# Mutating an antibody Fv against ClpS

The target is ClpS from Actinomycetota, an adapter protein that delivers substrates to the ATP-dependent Clp protease.

Target sequence: MTTPVEQEWTQADAVGAELGAEDKPWQTLVWNDPVNLMGYVTYVFQKLFGYSKDQATKLMLDVHHKGRAIVSSGSKDKVEGDVAKLHAAGLWATMQRSS

Starting Fv: VH: EVQLVESGGGLVQPGGSLRLSCAASGFKFRHYFMNWVRQAPGKGLEWVGEIIGFKDSGTTHYAESVKGRFTISRDDSKNSLYLQMNSLKTEDTAVYYCARDGFDFEDDENDEGGFDPWGQGTTVTVSS VL: DIVMTQTPLSLSVTPGQPASISCKSSQSLGKDDSDSFFNWVLQKPGQSPQRLIYEVSNRSSGVPDRFSGSGSGTDFTLKISRVEAEDVGVYYCMQNGWLATFGQGTKLEIK

Modelled complex:
């Protein structure tokens, strides 16, 4: 992966630099898809990430109603793998550094 | 008629390779996760691995006993599932079944589970 | 790996009598006791396996209502209210959540 993440400074004074404050985990996002396969999306979240049915349903409803949901987080390599799994399952997924 | 038919089994020496095929018909193959399951002579069922996703190189997972030696792939244009078996051992001797994950995501009203259908199986014998 | 443990491993039943097979998983299936990935599979003599019961208690198409499944958490049961000759075979419990696994099988025979 060649997408570097710029360090973000808080609104507090930056004198004395808060080095490492921008080392937040990467996040996997799933976006709403036009076919609206709610049961399938729930099933994929359970299969790929080990969510309970209740937790997977909540995430799926966020995708449906809010347009997206964060479904995993972790290292860049972990999240790249999670995005690849979601793409292979036919879901629209991206990754971002939390900030 | 929903159907899975395995082929490609045979006799092979230890260390050899073999490629199994599973031909699907009667359903929208590209919309289902697929599995390989095996059964050694006189033994129970052992899950071999799965492919989830709808592309030729979808996400795969494997039983520890075969990881690094077996590769699952699919070709949605040919409604076919494959199992490439390398570095075969005598303990890989079994009948190999393909099985469809039962979830039908095209019809949200029919939430099914487990594996359905199963193929008829193809026999792999690994011996000197 | 989730270990699925069946009891008994062999069962000999007089026709018309009930039968019961237990399956215990080494951990709860799913994070919040979701049992949707617990299933029963039947392999009749000389045949490939076939789905019998999915999601704990749902009979597959064509399965007679004398078969019933129940359970939750780690403890699951398959019951046959009146065993018939066509019920002979090996019954497997199976989970297909994370990295599918099968029980050892229970061989059902007619006395």
């Amino acid at each position: 992966m060649t997408t570097p993440v710029e360090q973000e400074w808080t609104q507090a004074d930056a004198v004395g630099a808060e080095l490492g404050a921008e080392d937040k985990p990467w996040q996997t996002l799933v976006w709403n898809d036009p076919v609206n396969l709610m049961g399938y999306v729930t099933y994929v979240f359970q299969k790929l990430f080990g969510y309970s049915k209740d937790q997977a349903t909540k995430l799926m409803l966020d995708v449906h109603h809010k347009g997206r949901a964060i479904v995993s987080s972790g290292s860049k390599d972990k999240v790249e793998g999670d995005v690849a799994k979601l793409h292979a399952a036919g879901l629209w997924a991206t990754m971002q550094r939390s900030s | 008629e929903v159907q899975l038919v395995e082929s490609g089994g045979g006799l092979v020496q230890p260390g050899g390779s073999l490629r199994l095929s599973c031909a699907a018909s009667g359903f929208k193959f590209r919309h289902y996760f697929m599995n390989w399951v095996r059964q050694a002579p006189g033994k129970g069922l052992e899950w071999v691995g799965e492919i989830i996703g709808f592309k030729d190189s979808g996400t795969t997972h494997y039983a520890e006993s075969v990881k690094g030696r077996f590769t699952i792939s699919r070709d949605d244009s040919k409604n076919s599932l494959y199992l490439q078996m390398n570095s075969l051992k005598t303990e890989d001797t079994a009948v190999y079944y393909c099985a469809r994950d039962g979830f039908d995501f095209e019809d949200d009203e029919n939430d099914e589970g487990g594996f359905d259908p199963w193929g008829q199986g193809t026999t792999v014998t690994v011996s000197s | 790996d989730i270990v699925m443990t069946q009891t008994p491993l062999s069962l000999s039943v007089t026709p018309g009598q009930p039968a019961s097979i237990s399956c215990k998983s080494s951990q709860s299936l799913g994070k919040d006791d979701s049992d949707s990935f617990f299933n029963w599979v039947l392999q009749k003599p000389g045949q490939s396996p076939q789905r019998l019961i999915y999601e704990v208690s749902n009979r597959s198409s064509g399965v007679p209502d004398r078969f019933s499944g129940s359970g939750s958490g780690t403890d699951f049961t398959l019951k046959i209210s009146r065993v018939e000759a066509e019920d002979v075979g090996v019954y497997y419990c199976m989970q297909n959540g994370w990295l599918a696994t099968f029980g050892q099988g229970t061989k059902l025979e007619i006395k």

The site is a helical face bearing Y40, Y43, Q46 and K47, with its flanking loops and a neighboring patch around A88 and A89. Binder residues are marked HC (heavy chain) or LC (light chain), and unmarked residues belong to the target. Numbering is sequential along each chain. All structures and binding outcomes here come from computation, and none is an experimental measurement.

Each mutant is made from the working design, the best so far, and compared with it.

## HC G53->T and LC D32->L

The mutant with HC G53->T and LC D32->L is a poorer predicted binder. Beforehand, HC G53 in CDR-H2 grazes A88 and A89, and LC D32 in CDR-L1 has no consistent partner. The mutant cannot be placed reliably on the target, so neither change can be singled out, and both are dropped.

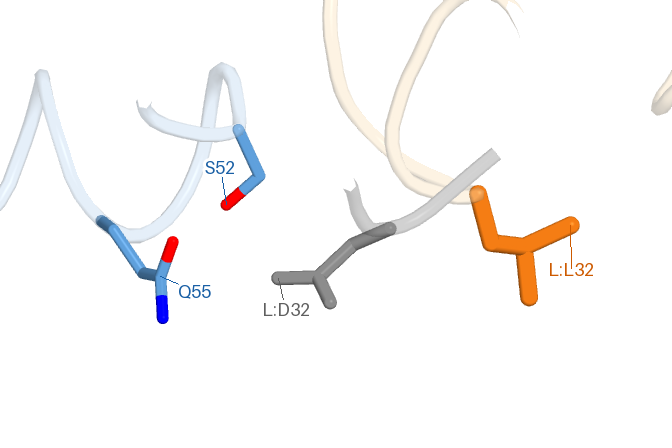
LC D32->L near target S52 and Q55, with the mutant laid onto the earlier pose, the old side chain gray, the new one orange and target residues blue. Only one of the repeated predictions is pictured each time, with dashes for its possible hydrogen bonds; the description keeps to bonds found in a majority of the models.

## HC I52->M and LC D32->S

Pairing HC I52->M with LC D32->S gives a comparable predicted binder. The pose shifts, and HC residue 52 trades packing against L48 for Y40 and A89. LC S32 brushes G50, S52 and Q55, while HC K55 gains a hydrogen bond to N36. The rearrangement brings no clear benefit, and the starting Fv remains the working design.

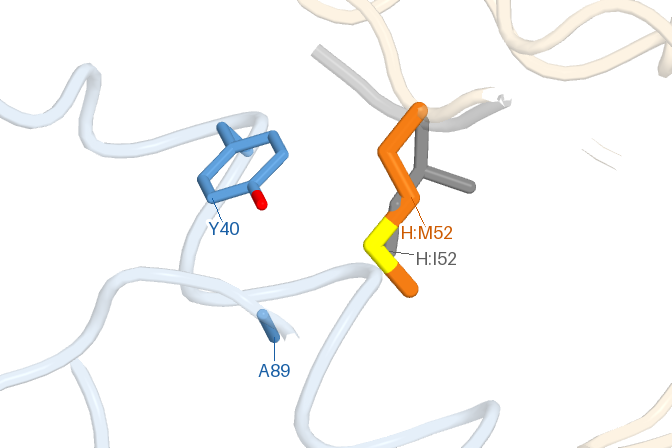
HC I52->M beside target Y40 and A89, with the old binder laid onto the new pose.

## HC F33->L and HC F54->T

With HC F33->L and HC F54->T, predicted binding is about the same. HC F33 in CDR-H1 originally lies against Y40 and Y43, and HC F54 in CDR-H2 covers Y40, A89 and G90, with a main-chain hydrogen bond to A88. The leucine only skims K47, and the threonine holds no lasting contact.

The shifted pose loses the HC E50 salt bridge to K47. New contacts may compensate: HC I52 meets Y40, HC E106 meets L37, and HC H61 hydrogen-bonds to the A88 backbone. Neither mutation is kept.

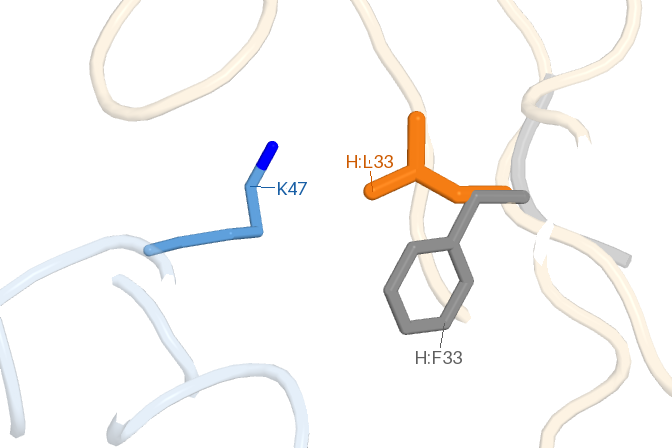
HC F33->L beside target K47, with the old binder laid onto the new pose.

## HC F103->Y

HC F103->Y makes a better predicted binder. The CDR-H3 phenylalanine contacts G39, Y40 and Y43. The tyrosine rests against Y43 in a shifted pose that also brings HC F54 onto N36. An added hydroxyl may suit a partly exposed position while preserving aromatic packing, though the contacts do not clearly explain the gain. This mutant becomes the working design.

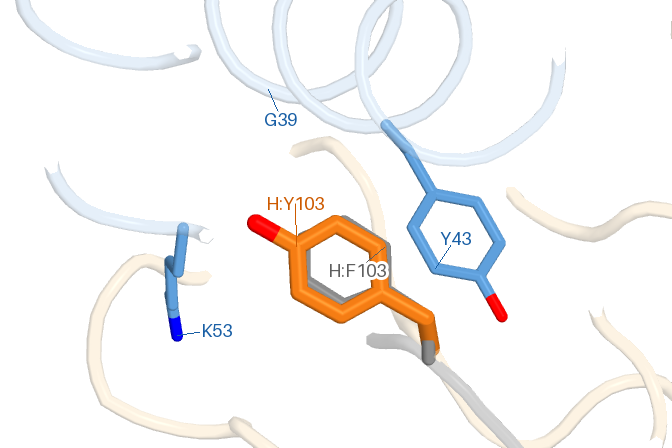
HC F103->Y with target G39, Y43 and K53, the old binder laid onto the new pose.

## HC G53->A and HC D111->R

Together, HC G53->A and HC D111->R produce a far poorer predicted binder. HC G53 has no stable contact in the working design, whereas HC D111 in CDR-H3 forms a salt bridge with K53. Arginine would put a positive charge beside that lysine, a plausible source of repulsion. However, the mutant's pose is uncertain, and losing glycine's flexibility could also matter. Both are discarded.

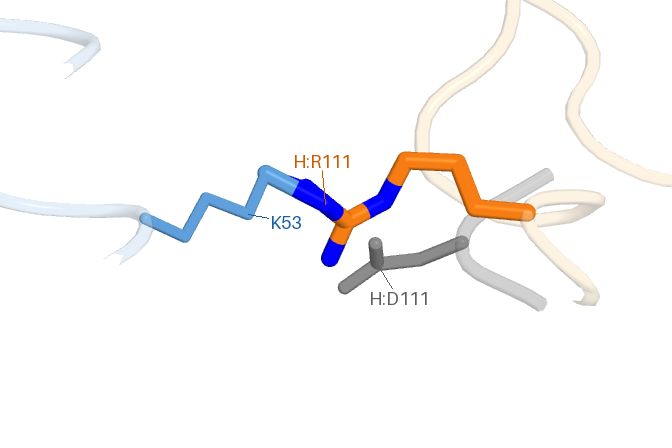
HC D111->R near target K53.

## HC D101->E and LC G97->L

Combining HC D101->E and LC G97->L yields a poorer predicted binder. Before the change, HC D101 in CDR-H3 touches and hydrogen-bonds to Y43, and the backbone of LC G97 in CDR-L3 bonds to K47. No dependable pose emerges to show what either larger side chain does, and the pair is set aside.

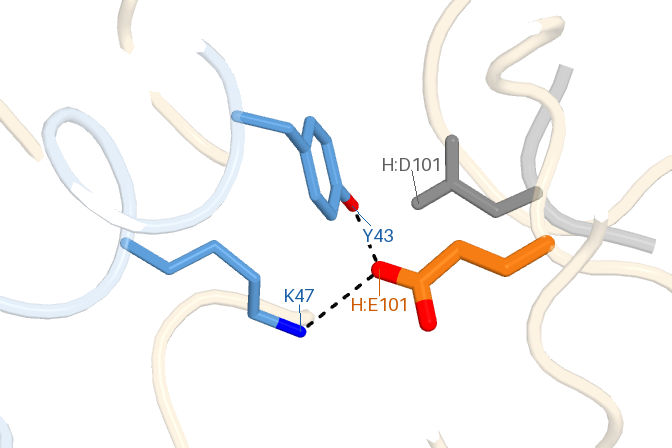
HC D101->E near target Y43 and K47.

## HC T59->R

The HC T59->R mutant is a far poorer predicted binder. This CDR-H2 threonine sits against A88 and A89. A long, charged arginine may fit badly against such a small, nonpolar patch, although there is no reliable mutant pose to confirm it. Threonine stays.

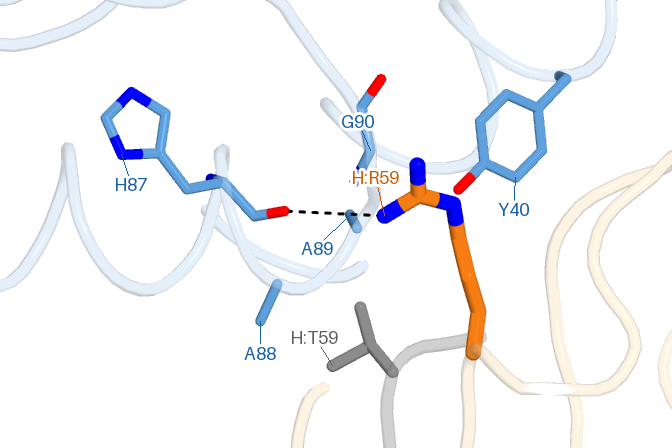
HC T59->R near target Y40, H87, A88, A89 and G90.

## HC F33->I

HC F33->I results in a much poorer predicted binder and is dropped. The phenylalanine contacts Y40, Y43 and K47, while the mutant has no well-defined placement. Leucine was tolerated here alongside HC F54->T in the starting Fv, so a ring is not always required. Isoleucine's branching near the backbone, or the working design's different pose, may account for the contrast.

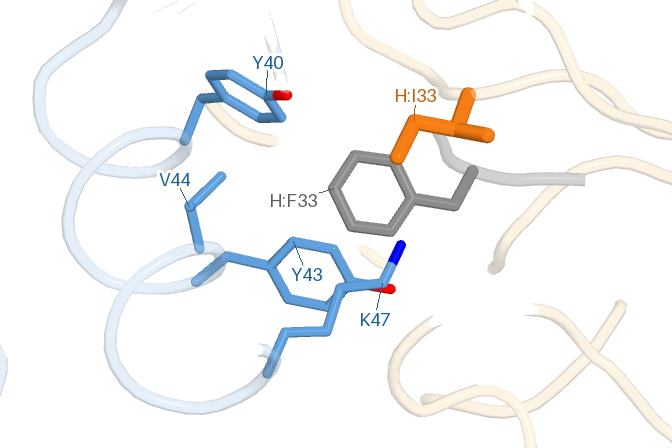
HC F33->I among target Y40, Y43, V44 and K47.

## HC I52->Y, HC D101->E and HC G113->Y

The mutant carrying HC I52->Y, HC D101->E and HC G113->Y is a far better predicted binder. Where HC I52 only grazes Y40, tyrosine lies against K47 and A89. HC E101 keeps the aspartate's packing and hydrogen bond with Y43 and, being one methylene longer, also reaches K47 for a salt bridge. In CDR-H3, HC Y113 replaces an unengaged glycine, fitting against Y43, Q46 and K53 and hydrogen-bonding to Q46.

Elsewhere, HC K55 settles against Y40 and G90, and LC D32 bonds to Q55. Tyrosine plausibly suits this surface because its ring can cover the carbon stretches of lysine and glutamine while its hydroxyl tolerates polar surroundings. The individual contributions cannot be separated, and all three mutations enter the working design.

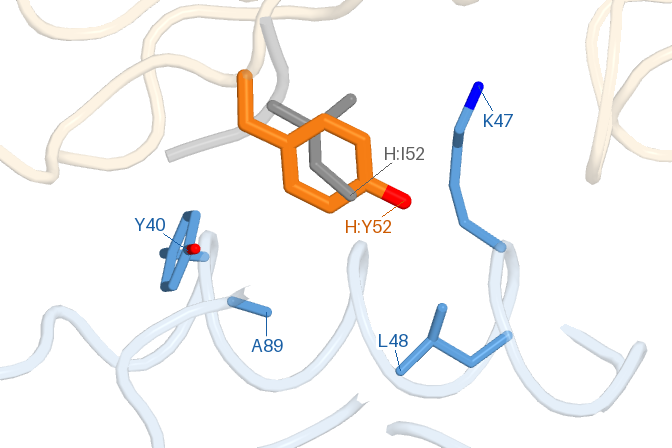
HC I52->Y among target Y40, K47, L48 and A89.

## HC H31->N

After HC H31->N, the Fv is a similar predicted binder. The CDR-H1 histidine makes only glancing contact with L37, and asparagine makes none that persists. Packing of HC F54 on N36 and HC F105 on G39 also lapses, suggesting that these contacts contribute little. Histidine is retained.

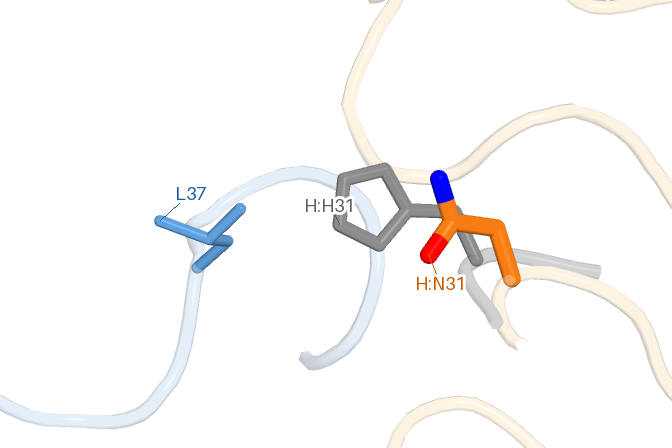
HC H31->N near target L37.

## HC F54->T and LC W98->G

HC F54->T with LC W98->G gives a far poorer predicted binder. HC F54 covers N36, L37 and Y40, but threonine merely brushes Y40 and the A88 to G90 stretch. LC W98 in CDR-L3 lies against L48 and K85, whereas glycine scarcely reaches K47.

HC Y52 also exchanges K47 for A88, and HC K55 leaves N36 and Y40 for V35 and a salt bridge with D33. Lost aromatic surface is a likely cause, though the share of each position is unknown. Neither change is kept.

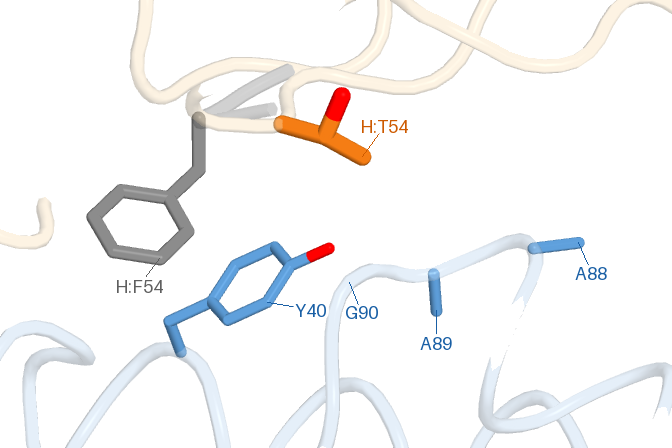
HC F54->T near target Y40, A88, A89 and G90, with the old binder laid onto the new pose.

## LC W98->K

On its own, LC W98->K makes a far poorer predicted binder. The lysine gives up L48 and K85 and meets W9 as the pose shifts. HC Y52 slides from K47 to L48, HC Y103 gains G39, and HC K55 loses N36 and Y40. The broad indole probably helps seat the Fv in a way that a flexible, charged chain cannot. Tryptophan stays.

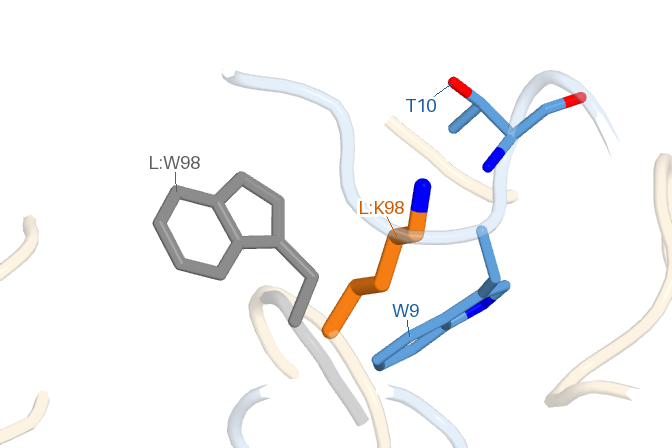
LC W98->K near target W9 and T10, with the old binder laid onto the new pose.

## HC F54->W and LC G97->W

Introducing HC F54->W and LC G97->W yields a better predicted binder. HC W54 preserves the packing on L37 and Y40 and hydrogen-bonds to N36. LC W97 retains the glycine's backbone bond to K47, adds hydrogen bonding to the Q46 and K47 backbone, and rests on K47 and G50. Tryptophan offers both a wide ring and an NH donor, which may suit these mixed surfaces at either end of the helix.

CDR-H2 also rearranges. HC D56 engages Y40 and A89, and HC S57 forms a main-chain bond with A88, while HC Y52 releases A89 and HC K55 loses its hold on N36 and G90. Both mutations are carried forward, with the credit unresolved between them.

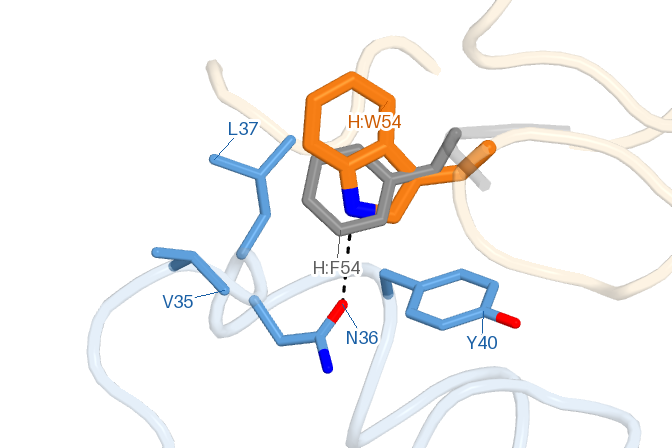
HC F54->W beside target V35, N36, L37 and Y40.

## HC D107->Y, LC N96->D and LC W97->T

With HC D107->Y, LC N96->D and LC W97->T, the Fv is a much poorer predicted binder. HC residue 107 in CDR-H3 has no regular partner before or after. LC D96 loses the asparagine's backbone bond to K47 and only skims Y43 and K47. LC T97 keeps just faint contact with Q46, K47 and G50.

The HC D56 contacts and the HC S57 main-chain bond disappear too, although HC Y52, HC W54 and HC T59 pick up others. A loosened CDR-L3 grip around K47 is a reasonable explanation, but no single mutation is isolated. All are discarded.

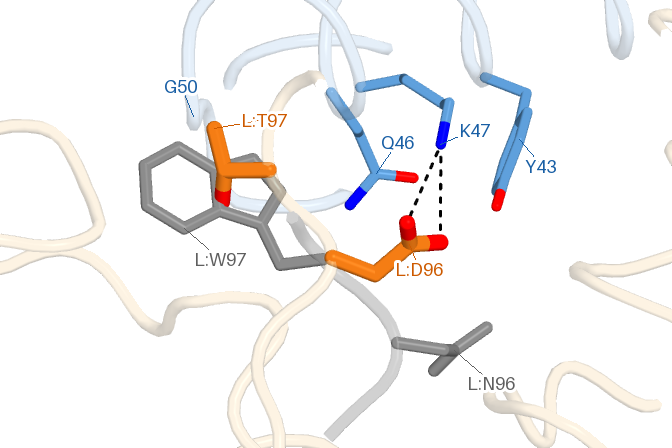
LC W97->T and LC N96->D beside target Y43, Q46, K47 and G50.

## LC G30->S

LC G30->S leaves the Fv a poorer predicted binder. The CDR-L1 glycine lightly touches G50, and serine packs more fully against it, so the contacts do not explain the loss. The loop may need glycine's backbone freedom, and glycine is kept.

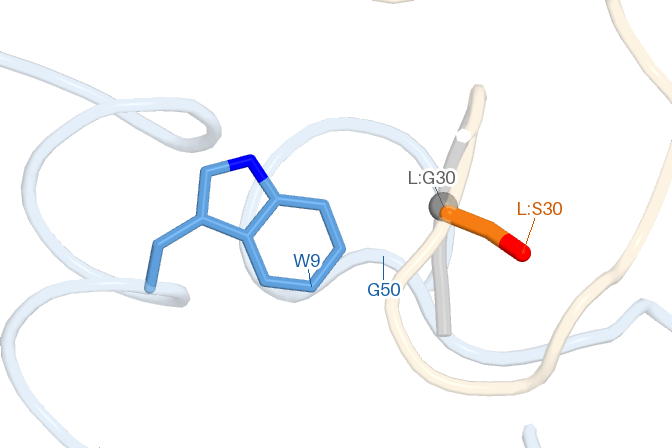
LC G30->S near target W9 and G50, with the old binder laid onto the new pose.

## HC K55->V

HC K55->V gives a roughly equivalent predicted binder. The CDR-H2 lysine loosely borders N36, Y40 and A88 to G90, while the compact, nonpolar valine settles on A89. HC H31, HC Y52 and HC W54 gain packing, but HC D56 loses Y40 and A89, and HC S57 loses its main-chain bond to A88. These changes appear to cancel, and lysine stays.

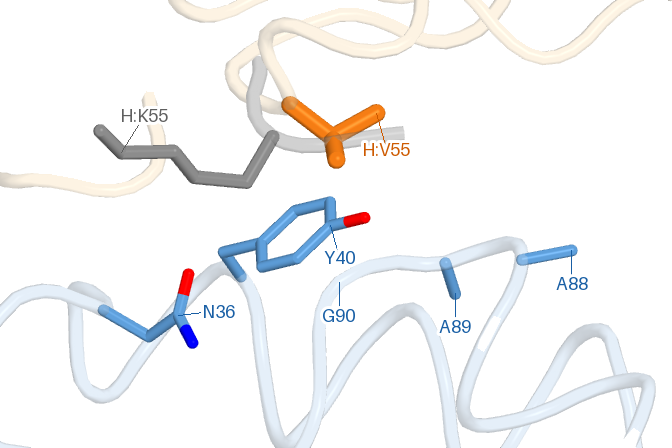
HC K55->V near target N36, Y40, A88, A89 and G90.

## The resulting design

The best design overall carries HC I52->Y, HC F54->W, HC D101->E, HC F103->Y, HC G113->Y and LC G97->W. It is a far better predicted binder than the starting Fv, and its interface is modelled with confidence.

Final Fv: VH: EVQLVESGGGLVQPGGSLRLSCAASGFKFRHYFMNWVRQAPGKGLEWVGEIYGWKDSGTTHYAESVKGRFTISRDDSKNSLYLQMNSLKTEDTAVYYCAREGYDFEDDENDEYGFDPWGQGTTVTVSS VL: DIVMTQTPLSLSVTPGQPASISCKSSQSLGKDDSDSFFNWVLQKPGQSPQRLIYEVSNRSSGVPDRFSGSGSGTDFTLKISRVEAEDVGVYYCMQNWWLATFGQGTKLEIK

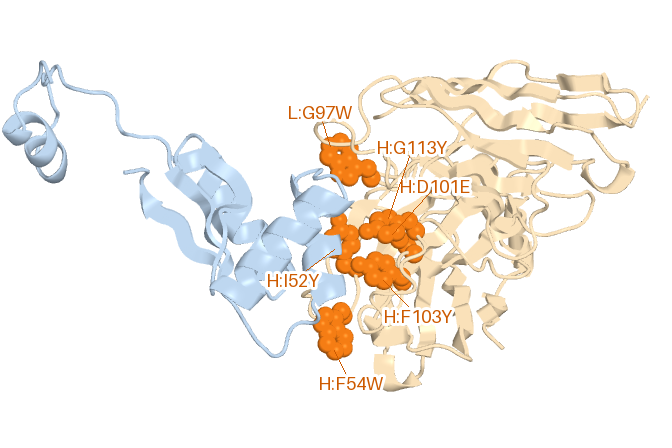
The whole final complex, with the target pale blue, the binder pale orange and side chains that differ from the start as orange spheres.

## What ClpS wants from a binder

The predictions favor aromatic side chains around the target helix. HC F33, HC Y103, HC F105, HC Y113 and LC F37 surround Y43, while HC W54 covers L37 and Y40 and LC W97 covers K47 and G50. Every improvement introduces tyrosine or tryptophan, rings that can also hydrogen-bond, although only HC F103->Y is tested alone.

They also favor acids facing the target's lysines: HC E50 and HC E101 at K47, and HC D111 and LC E55 at K53. Backbone hydrogen bonds complete the modelled interface, from LC N96 and LC W97 to K47, LC K31 to G50, HC D56 to Y40 and HC S57 to A88.

The single mutations to avoid, by prediction, are HC F33->I, HC T59->R, LC G30->S and LC W98->K. Tryptophan therefore looks worth keeping at LC 98, even though it is not among the final design's main contacts. Combined mutations argue more tentatively against replacing HC G53, reversing the charge of HC D111, or trading LC N96 and LC W97 for aspartate and threonine. HC H31->N and HC K55->V are tolerated but bring no predicted gain.